# Fitting a minibinder to a Halorussus HalOD1 domain

The site on the HalOD1 output domain-containing protein from Halorussus posed a mixed chemical problem. Aspartates sat among leucines on a helical surface, beside a β-strand offering backbone hydrogen bonds. A binder had to cover the greasy parts without leaving buried polar groups unpartnered.

Target sequence: MNNGRATGGGGVDWEFEVVGERPSETVVHAVSEVHECEPVELPPLNDALDPDALDDLFGETVGGQSRHGGHLVFEYADCLVTVLGGEKIRIEETD

Starting 90-residue minibinder: QARRFIFKFFMRKDDGNYKIIIRNNDDDRDRYIYMYQGEEINRRAVKRLFLWFLRRRPWKRQLYLDKYDDFFRRRADFDYFEDYEEEDDD

Structure prediction before any mutation:
């Protein structure tokens, strides 16, 4: 099984790779795994932010390169979500 | 009693890095922290993130769009700026 499972230590940290889909889609799938539920059971991602903005922040430049030099931190579904360079998503439960 | 709906939009450019923070001052939480180092920051995406934060305050959305127009439209030489909205507490 290819998932971004973290090796949680003193706190629960999860890490997922963004592969073959938009960061916004990966965020929803990753958080659903953290909560051990189906994605449809989560609140809509658009309750936390504009999903298109999330995807566009890490979209391609004029030269066709992904914007690897950025990261975005936000709260969603009782998790603190960090999107790293459009490549990885790190999740920490906030409760 | 004051219901202070104060938000902060910090944007700093420091040595080629952008740091953008949208914070709700009432609960001391940073709602978004976006840091970027690269050739092109996606100003349109930053604008959409900012507008989403203001989605429940349509009047304020237009006010702040106008205020930050230089950043969102021109890609101009952009310095640090901060903005606070002070509410009347009377």
């Amino acid at each position: 099984m290819n998932n971004g499972r973290a090796t949680g230590g003193g706190g629960v940290d999860w890490e997922f790779e963004v592969v073959g889909e938009r960061p916004s889609e990966t965020v929803v799938h990753a958080v659903s795994e953290v909560h051990e539920c189906e994605p449809v059971e989560l609140p809509p991602l658009n309750d936390a932010l504009d999903p298109d903005a999330l995807d566009d922040l890490f979209g391609e430049t004029v030269g066709g390169q992904s914007r690897h030099g950025g990261h975005l931190v936000f709260e969603y579904a009782d998790c603190l979500v960090t999107v790293l360079g459009g490549e990885k998503i790190r999740i920490e439960e906030t409760d | 009693q004051a219901r202070r709906f104060i938000f902060k939009f910090f944007m700093r450019k420091d040595d080629g890095n952008y740091k953008i923070i949208i914070r709700n001052n009432d609960d001391d939480r940073d709602r978004y922290i976006y840091m970027y180092q690269g050739e092109e920051i996606n100003r349109r995406a930053v604008k959409r993130l900012f507008l989403w934060f203001l989605r429940r305050r349509p009047w304020k959305r237009q006010l702040y769009l106008d205020k930050y127009d230089d950043f969102f439209r021109r890609r101009a030489d952009f310095d640090y700026f901060e903005d606070y909205e002070e509410e009347d507490d009377d």

All structures and binding effects here were computed, and none has been tested experimentally.

At the start, the binder's third strand paired with the target's strand, binder Ile33 with target Val73 and binder Met35 with target His71. The binder's first helix laid Ala45, Arg48, Leu49 and Trp52 against the acidic, leucine-bearing surface. Mutations always refer to the binder, and each design was made from the current lead, initially this starting sequence.

## 1. R31V and Y36F

Engineered into the current lead, R31V and Y36F were predicted to loosen binding. Both lay on the third strand. Val31, like the arginine before it, only grazed the target. Phe36 stayed against target Gly69 and Gly70 but lost the tyrosine's contact with target Arg67, whose salt bridge to binder Glu40 also disappeared. New packing of binder Tyr32 against target Val73 apparently did not compensate.

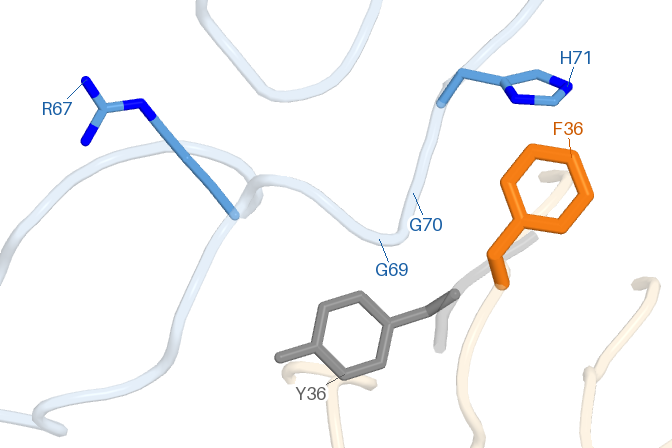
Y36F beside target Arg67, Gly69, Gly70 and His71, with the old side chain gray, the new one orange and target residues blue. Throughout, dashed lines are the polar contacts of just the one model drawn; the text counts only contacts that most of the models share.

## 2. I33L and Y34P

For I33L with Y34P, the predicted consequence for complex formation was a large loss. Ile33 had paired with target Val73, and Tyr34 had rested against target Leu57, His71 and Leu72. The variant could not be placed reliably. Proline lacks an amide hydrogen and restricts the backbone, so it may have distorted the middle of the pairing strand.

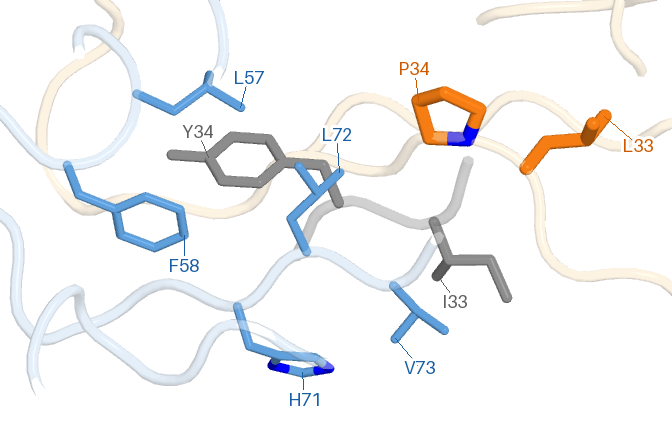
Y34P and I33L laid onto the earlier pose, near target Leu57, His71, Leu72 and Val73.

## 3. A45F and R55A

With A45F and R55A, predicted binding deteriorated relative to the current lead. Helix residue Ala45 had nestled against target Asp56 and Leu57, while loop residue Arg55 only brushed target Asp47. No dependable complex emerged, plausibly because a phenyl ring needed more room than the alanine's site offered.

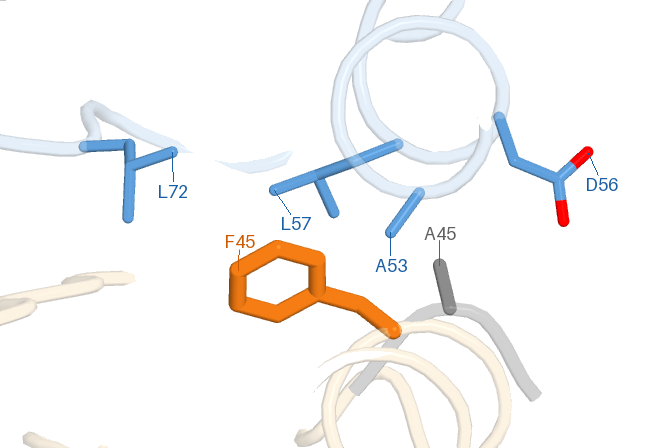
A45F with target Ala53, Asp56, Leu57 and Leu72.

## 4. Y36F and Q37E

Introducing Y36F and Q37E weakened modeled binding. The ring at 36 left target Arg67, Gly69 and Gly70 for Leu57 and Phe58, and the backbone of loop residue 37 switched from target Gly69 to His71. Binder Glu39 gained a hydrogen bond to target His68, but binder Glu40 lost its salt bridge. This end of the strand seemed to have settled into a poorer arrangement.

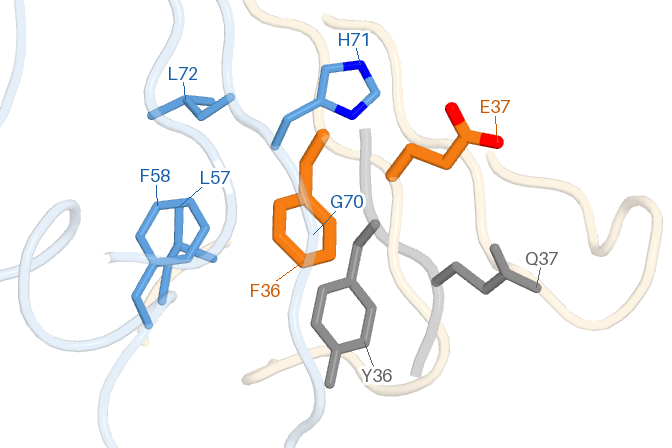
Y36F and Q37E near target Leu57, Phe58 and His71, with the old binder laid onto the new pose.

## 5. M35K and R48F

M35K and R48F came at a large predicted cost to complex formation. Met35 had paired with and leaned against target His71, while Arg48 had formed salt bridges with target Asp50, Asp52 and Asp56. No trustworthy placement was found. Phenylalanine cannot complement that acidic cluster, a likely problem, although the lysine on the strand may also have contributed.

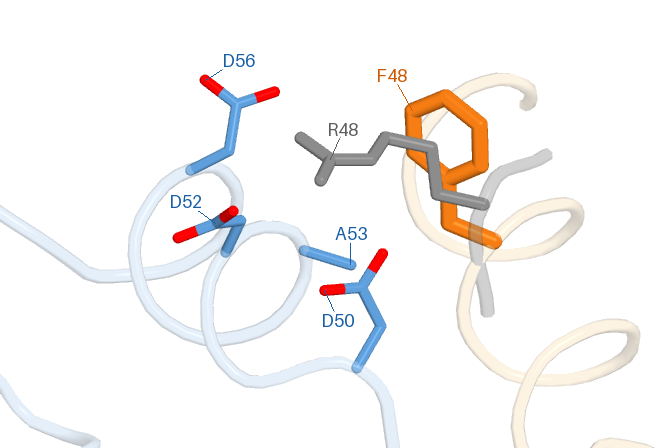
R48F with target Asp50, Asp52, Ala53 and Asp56.

## 6. I33F and Q37S

Relative to the current lead, expected binding fell with I33F and Q37S. The original residues had made backbone hydrogen bonds to target Val73 and Gly69, respectively. Both replacements could in principle do the same, so the ring's bulk was a possible cause, but the modeled complex was too uncertain to tell.

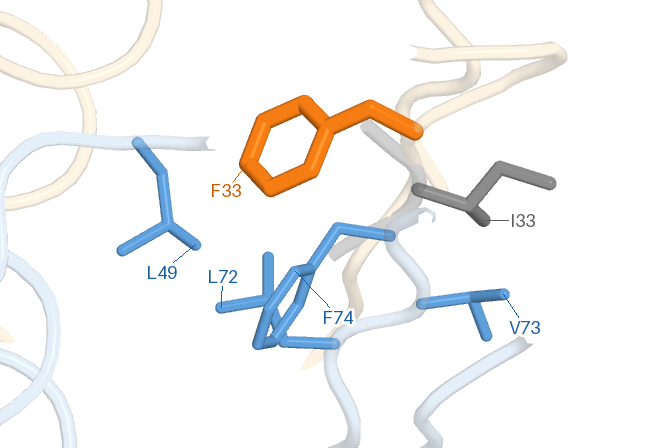
I33F with target Leu49, Leu72, Val73 and Phe74.

## 7. R31L and W52H

Built into the current lead, R31L and W52H were predicted to tighten binding, and both were carried forward. Leu31 packed against target Leu49 and Phe74, a nonpolar surface that arginine had hardly used. His52 preserved tryptophan's hydrogen bond to the target Asn46 backbone and its packing against target Asn46, Leu49 and Asp50.

The binder also shifted, so that its Tyr32 and Tyr34 now paired with target Val73 and His71, and its Glu40 lost the salt bridge to target Arg67. Leucine's packing may have favored this new strand register, though neither mutation was tried alone.

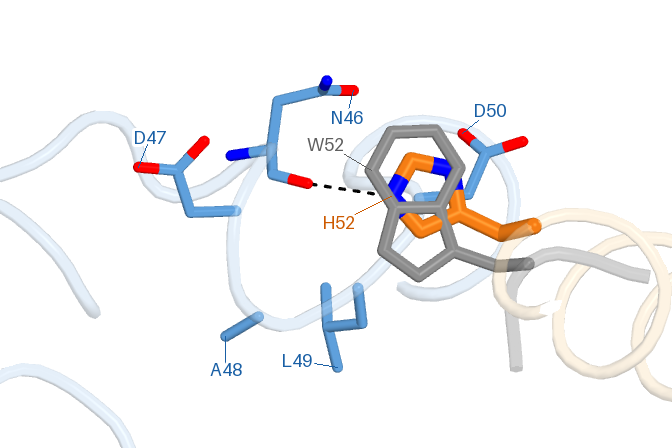
W52H beside the target segment from Asn46 to Asp50.

## 8. Y32E and Y34G

The computed consequence of Y32E with Y34G was a loss in binding. Both strand positions kept their backbone pairing, and binder Glu32 and Glu39 added hydrogen bonds to target His71 and His68, respectively. Gly34, however, gave up the ring that had lain against target His71. That loss, together with glycine's flexibility, may have outweighed the additions.

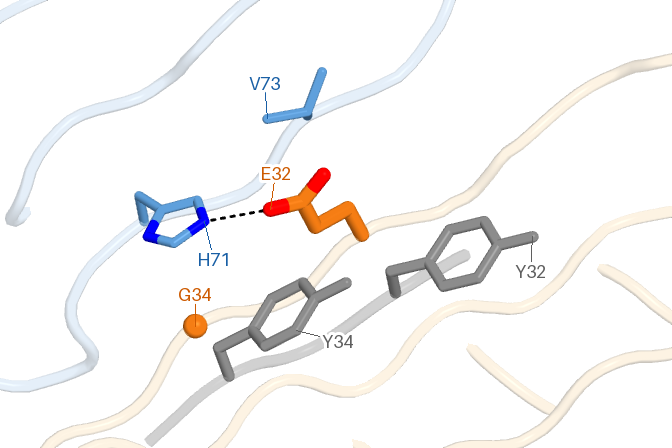
Y32E and Y34G with target His71 and Val73.

## 9. L31Q, I33V and Y34N

With L31Q, I33V and Y34N, predicted binding deteriorated sharply. Gln31 lost leucine's packing against target Leu49 and Phe74. The shorter Val33 kept target Leu72 but lost Leu57, which binder Met35 now touched. Asn34 moved its backbone hydrogen bond from target His71 to Leu72. Thinner hydrophobic coverage and altered pairing were both plausible causes.

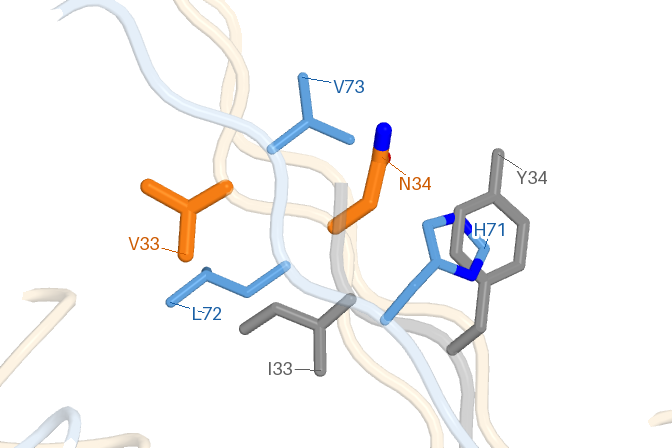
Y34N and I33V near target His71, Leu72 and Val73, with the old binder laid onto the new pose.

## 10. N42W and R48L

Placed in the current lead, N42W and R48L greatly loosened modeled binding. Both original residues had held target Asp56, loop residue Asn42 by a hydrogen bond to its backbone and Arg48 by a salt bridge. The variant had no convincing bound position, perhaps because these polar partners had given way to hydrophobic ones.

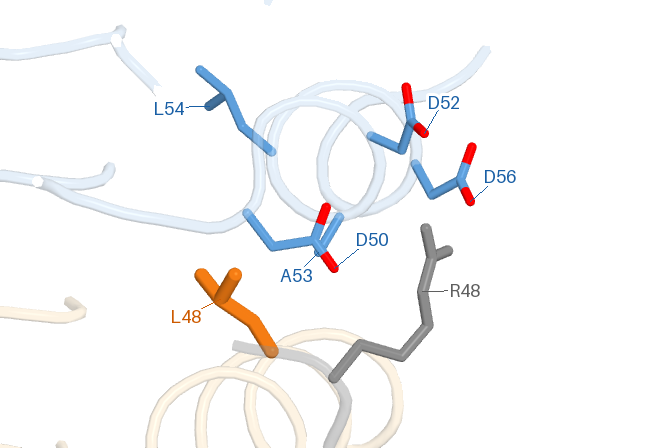
R48L laid onto the earlier pose, near target Asp50, Asp52, Ala53 and Asp56.

## 11. Y36V, A45E and R48K

For Y36V, A45E and R48K, the predicted effect on complex formation was a large loss. The bound geometry was unresolved, but valine could not reproduce Tyr36's side-chain hydrogen bond to target His71. Lysine kept the charge at 48, whereas Glu45 put a larger, negative group where alanine had touched target Asp56. Crowding and repulsion were reasonable suspects.

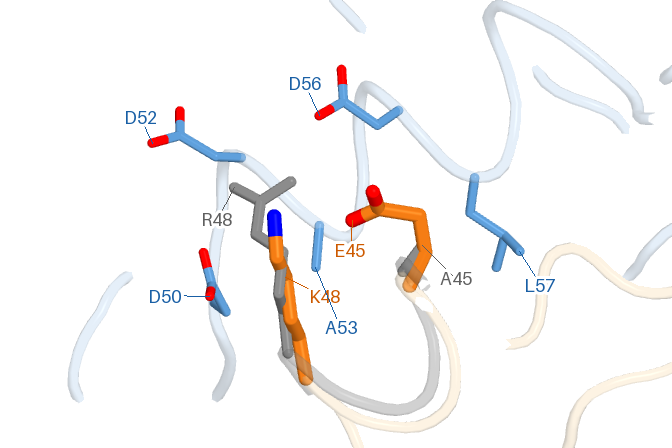
A45E and R48K with target Asp50, Asp52, Asp56 and Leu57.

## 12. R29I and F72L

Against the current lead, computed binding declined with R29I and F72L. Loop residue Arg29 had hydrogen-bonded to the target Asp47 backbone, which isoleucine's side chain cannot do, and Ile29 merely skimmed target Glu75. Binder Asn42 also lost contact with target Leu57. Position 72, on the binder's second helix, made no lasting target contact, so any effect there was probably indirect.

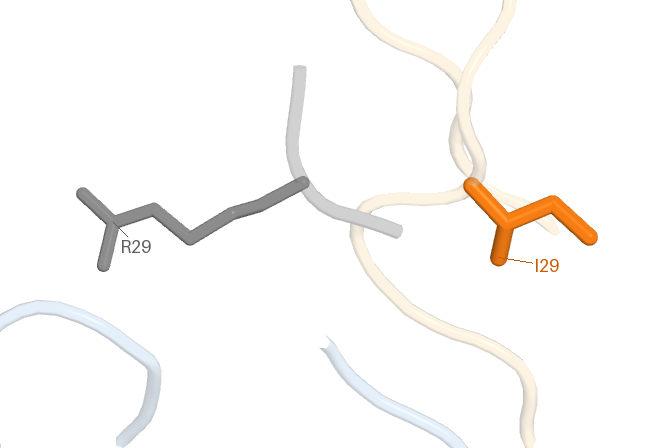
R29I with the old binder laid onto the new pose and no target residue close enough to draw.

## 13. N17Y and Y36P

Engineered into the current lead, N17Y and Y36P strengthened predicted binding, and both were kept. On the second strand, Tyr17 hydrogen-bonded to the target Gly69 backbone, whereas the shorter asparagine had made no stable contact. Pro36 lost tyrosine's interactions with target His71 but still lay against target Gly69 and Gly70.

The added reach at 17 may have supplied the gain. Proline was probably tolerated because it sat beyond the paired positions, 32 and 34.

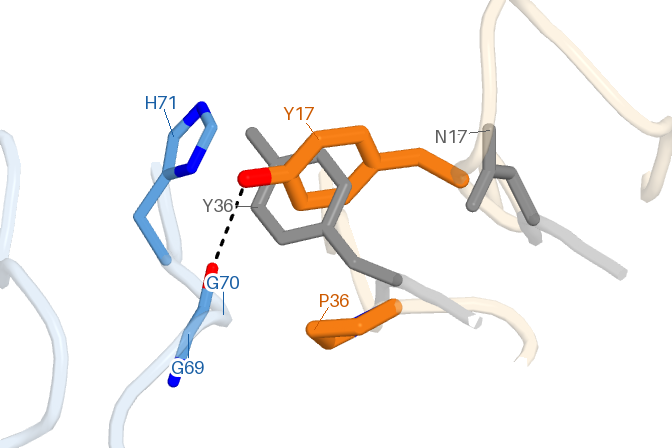
Y36P and N17Y with target Gly69, Gly70 and His71.

## 14. D30N and F53L

D30N and F53L made essentially no predicted difference to complex formation and were not adopted. Before and after, loop residue 30 only brushed the target's strand, and helix residue 53 scarcely reached target Ala48. Such marginal contacts fitted the neutral result, even though binder Ile33 lost its packing against target Leu57.

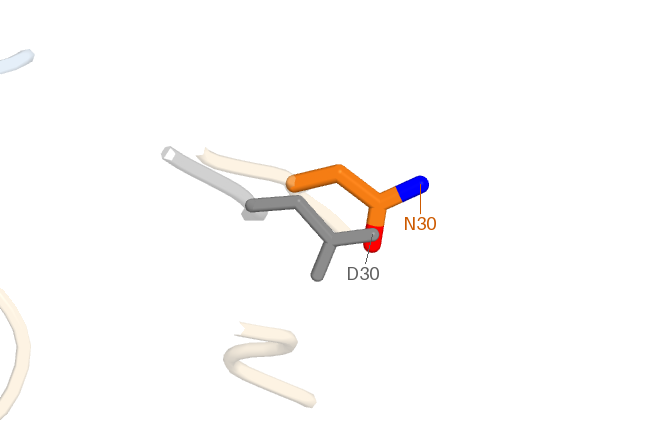
D30N, with no target residue near enough to be shown.

## 15. Y32E and Y34G

When Y32E and Y34G were repeated in the updated lead, predicted binding deteriorated. Backbone pairing survived, and binder Glu32 and Tyr17 gained hydrogen bonds to target His71. Gly34 again offered that histidine no packing, and binder Leu31 lost target Phe74. Extra polar contacts apparently could not replace the missing surface.

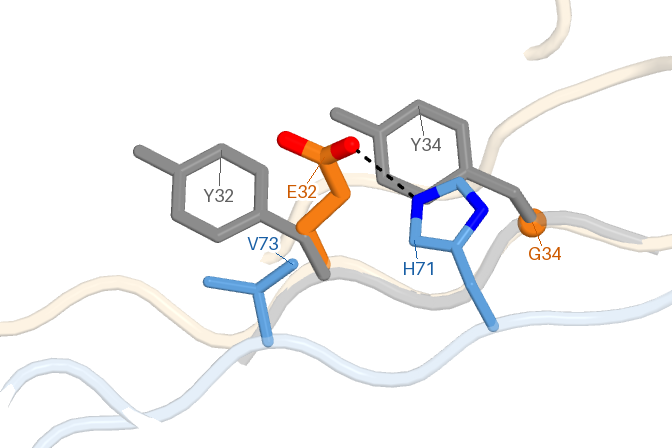
Y32E and Y34G beside target His71 and Val73.

## 16. L31F and F53Y

Adding L31F and F53Y was predicted to loosen binding greatly. Phe31 kept leucine's contacts with target Leu72 and Phe74 and added target Leu49, while Tyr53 lost a faint contact with target Ala48. These changes did not explain so large a drop.

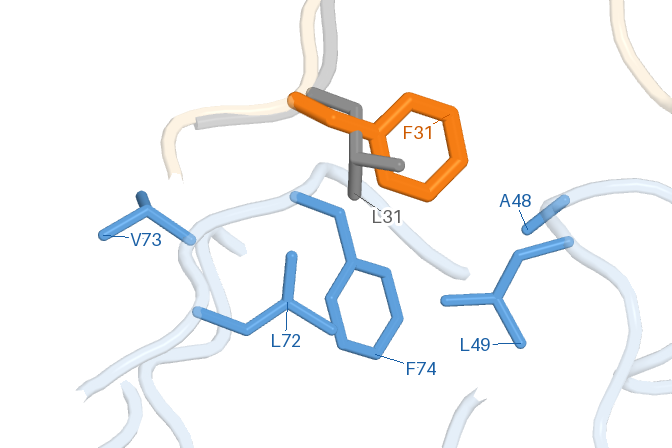
L31F with target Ala48, Leu49, Leu72 and Phe74.

## 17. E40D and H52E

The modeled consequence of E40D with H52E was a loss in binding. In the loop, Asp40 lacked Glu40's backbone hydrogen bond to target Arg67. On the helix, Glu52 lost histidine's hydrogen bond to the target Asn46 backbone and brought a negative charge close to target Asp50, probably exchanging attraction for repulsion.

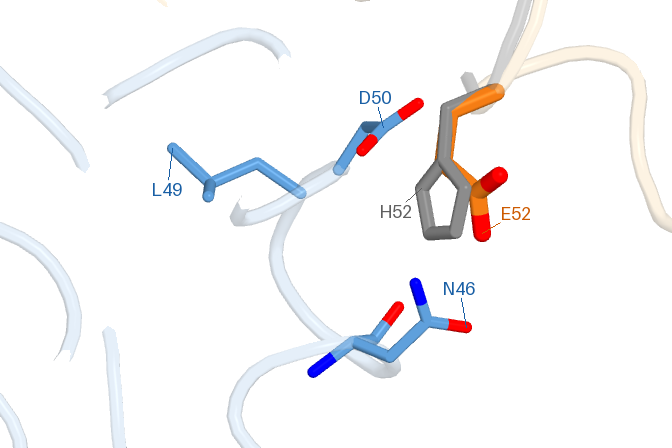
H52E with target Asn46, Leu49 and Asp50.

## 18. E40R and A45G

With E40R and A45G, expected binding worsened relative to the current lead. Arg40 lost the backbone hydrogen bond to target Arg67, and Gly45 hardly reached target Asp56 and Leu57. Binder Ile33 also left that leucine, although binder Arg44 gained a salt bridge to target Asp56. Removing alanine's methyl may have cost both packing and helix stability.

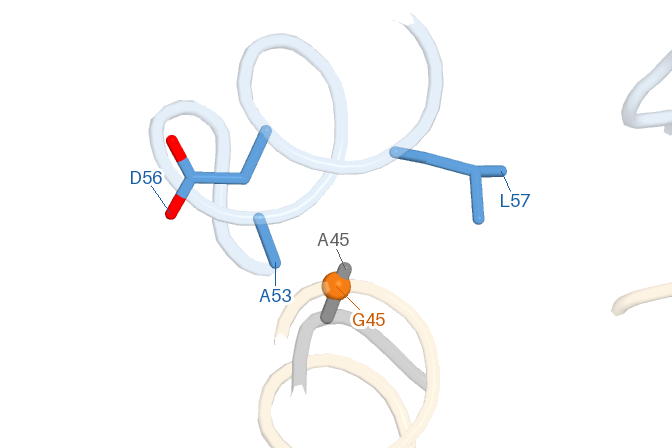
A45G with target Ala53, Asp56 and Leu57.

## 19. Y32E, A76G and D89A

Built into the current lead, Y32E, A76G and D89A tightened predicted binding and were retained. Glu32 kept tyrosine's backbone pairing and packing with target Val73, while loop positions 76 and 89 had no persistent target contact before or after. Binder Leu49 gained target Leu72, but binder Leu31, Ile33 and His52 lost packing against target Phe74, Leu57 and Asn46, respectively.

The contacts did not explain the gain. Still, Glu32 was acceptable with Tyr34 present, suggesting that Y34G was the liability in designs 8 and 15.

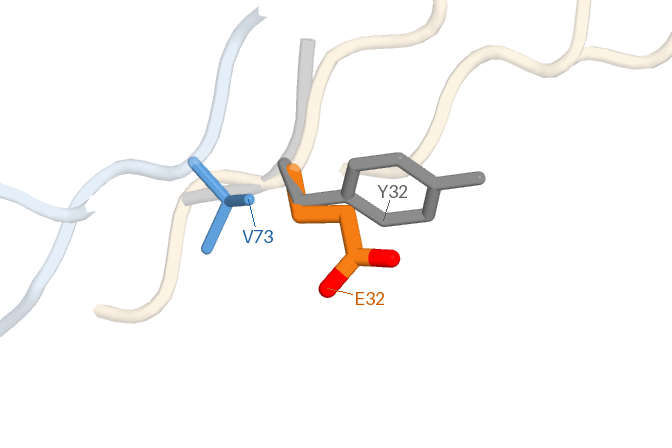
Y32E with target Val73.

## What this target wanted from a binder

Design 19 was the best overall, with far better predicted binding than the start and a confidently modeled interface. It carried N17Y, R31L, Y32E, Y36P, W52H, A76G and D89A.

Final sequence: QARRFIFKFFMRKDDGYYKIIIRNNDDDRDLEIYMPQGEEINRRAVKRLFLHFLRRRPWKRQLYLDKYDDFFRRRGDFDYFEDYEEEDAD

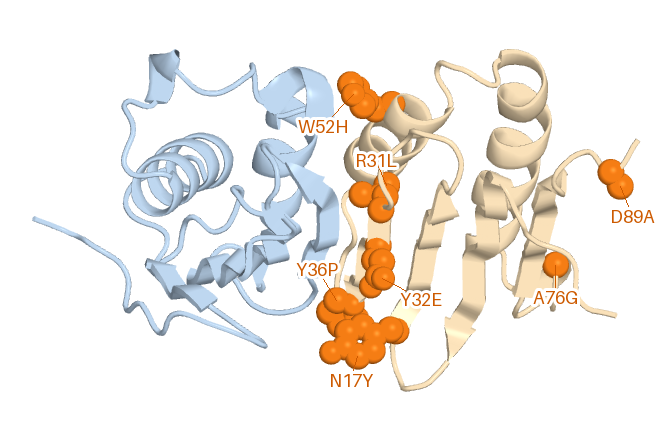
The final complex, with the target pale blue, the binder pale orange and side chains that differ from the start as orange spheres.

Because mutations always came in groups, individual preferences remained inferences. The predictions favored a binder strand paired through positions 32 and 34 with target Val73 and His71. Position 32 accepted tyrosine or glutamate, while the best designs kept isoleucine at 33 against target Leu72 and tyrosine at 34 against target His71. Leucine at 31, and Tyr17 together with Pro36, accompanied gains.

On the binder's helix, they favored a small alanine at 45, arginine at 48 facing target Asp50 and Asp56, leucine at 49 on the nonpolar patch, and a hydrogen-bond-donating ring such as histidine at 52. Binder Asn42 added a hydrogen bond to the target Asp56 backbone.

The predictions disfavored designs with proline, glycine or asparagine at 34, glutamine or phenylalanine at 31, bulk or glycine at 45, hydrophobic replacements for Arg48, and acidic side chains at 45 or 52 beside the target's aspartates.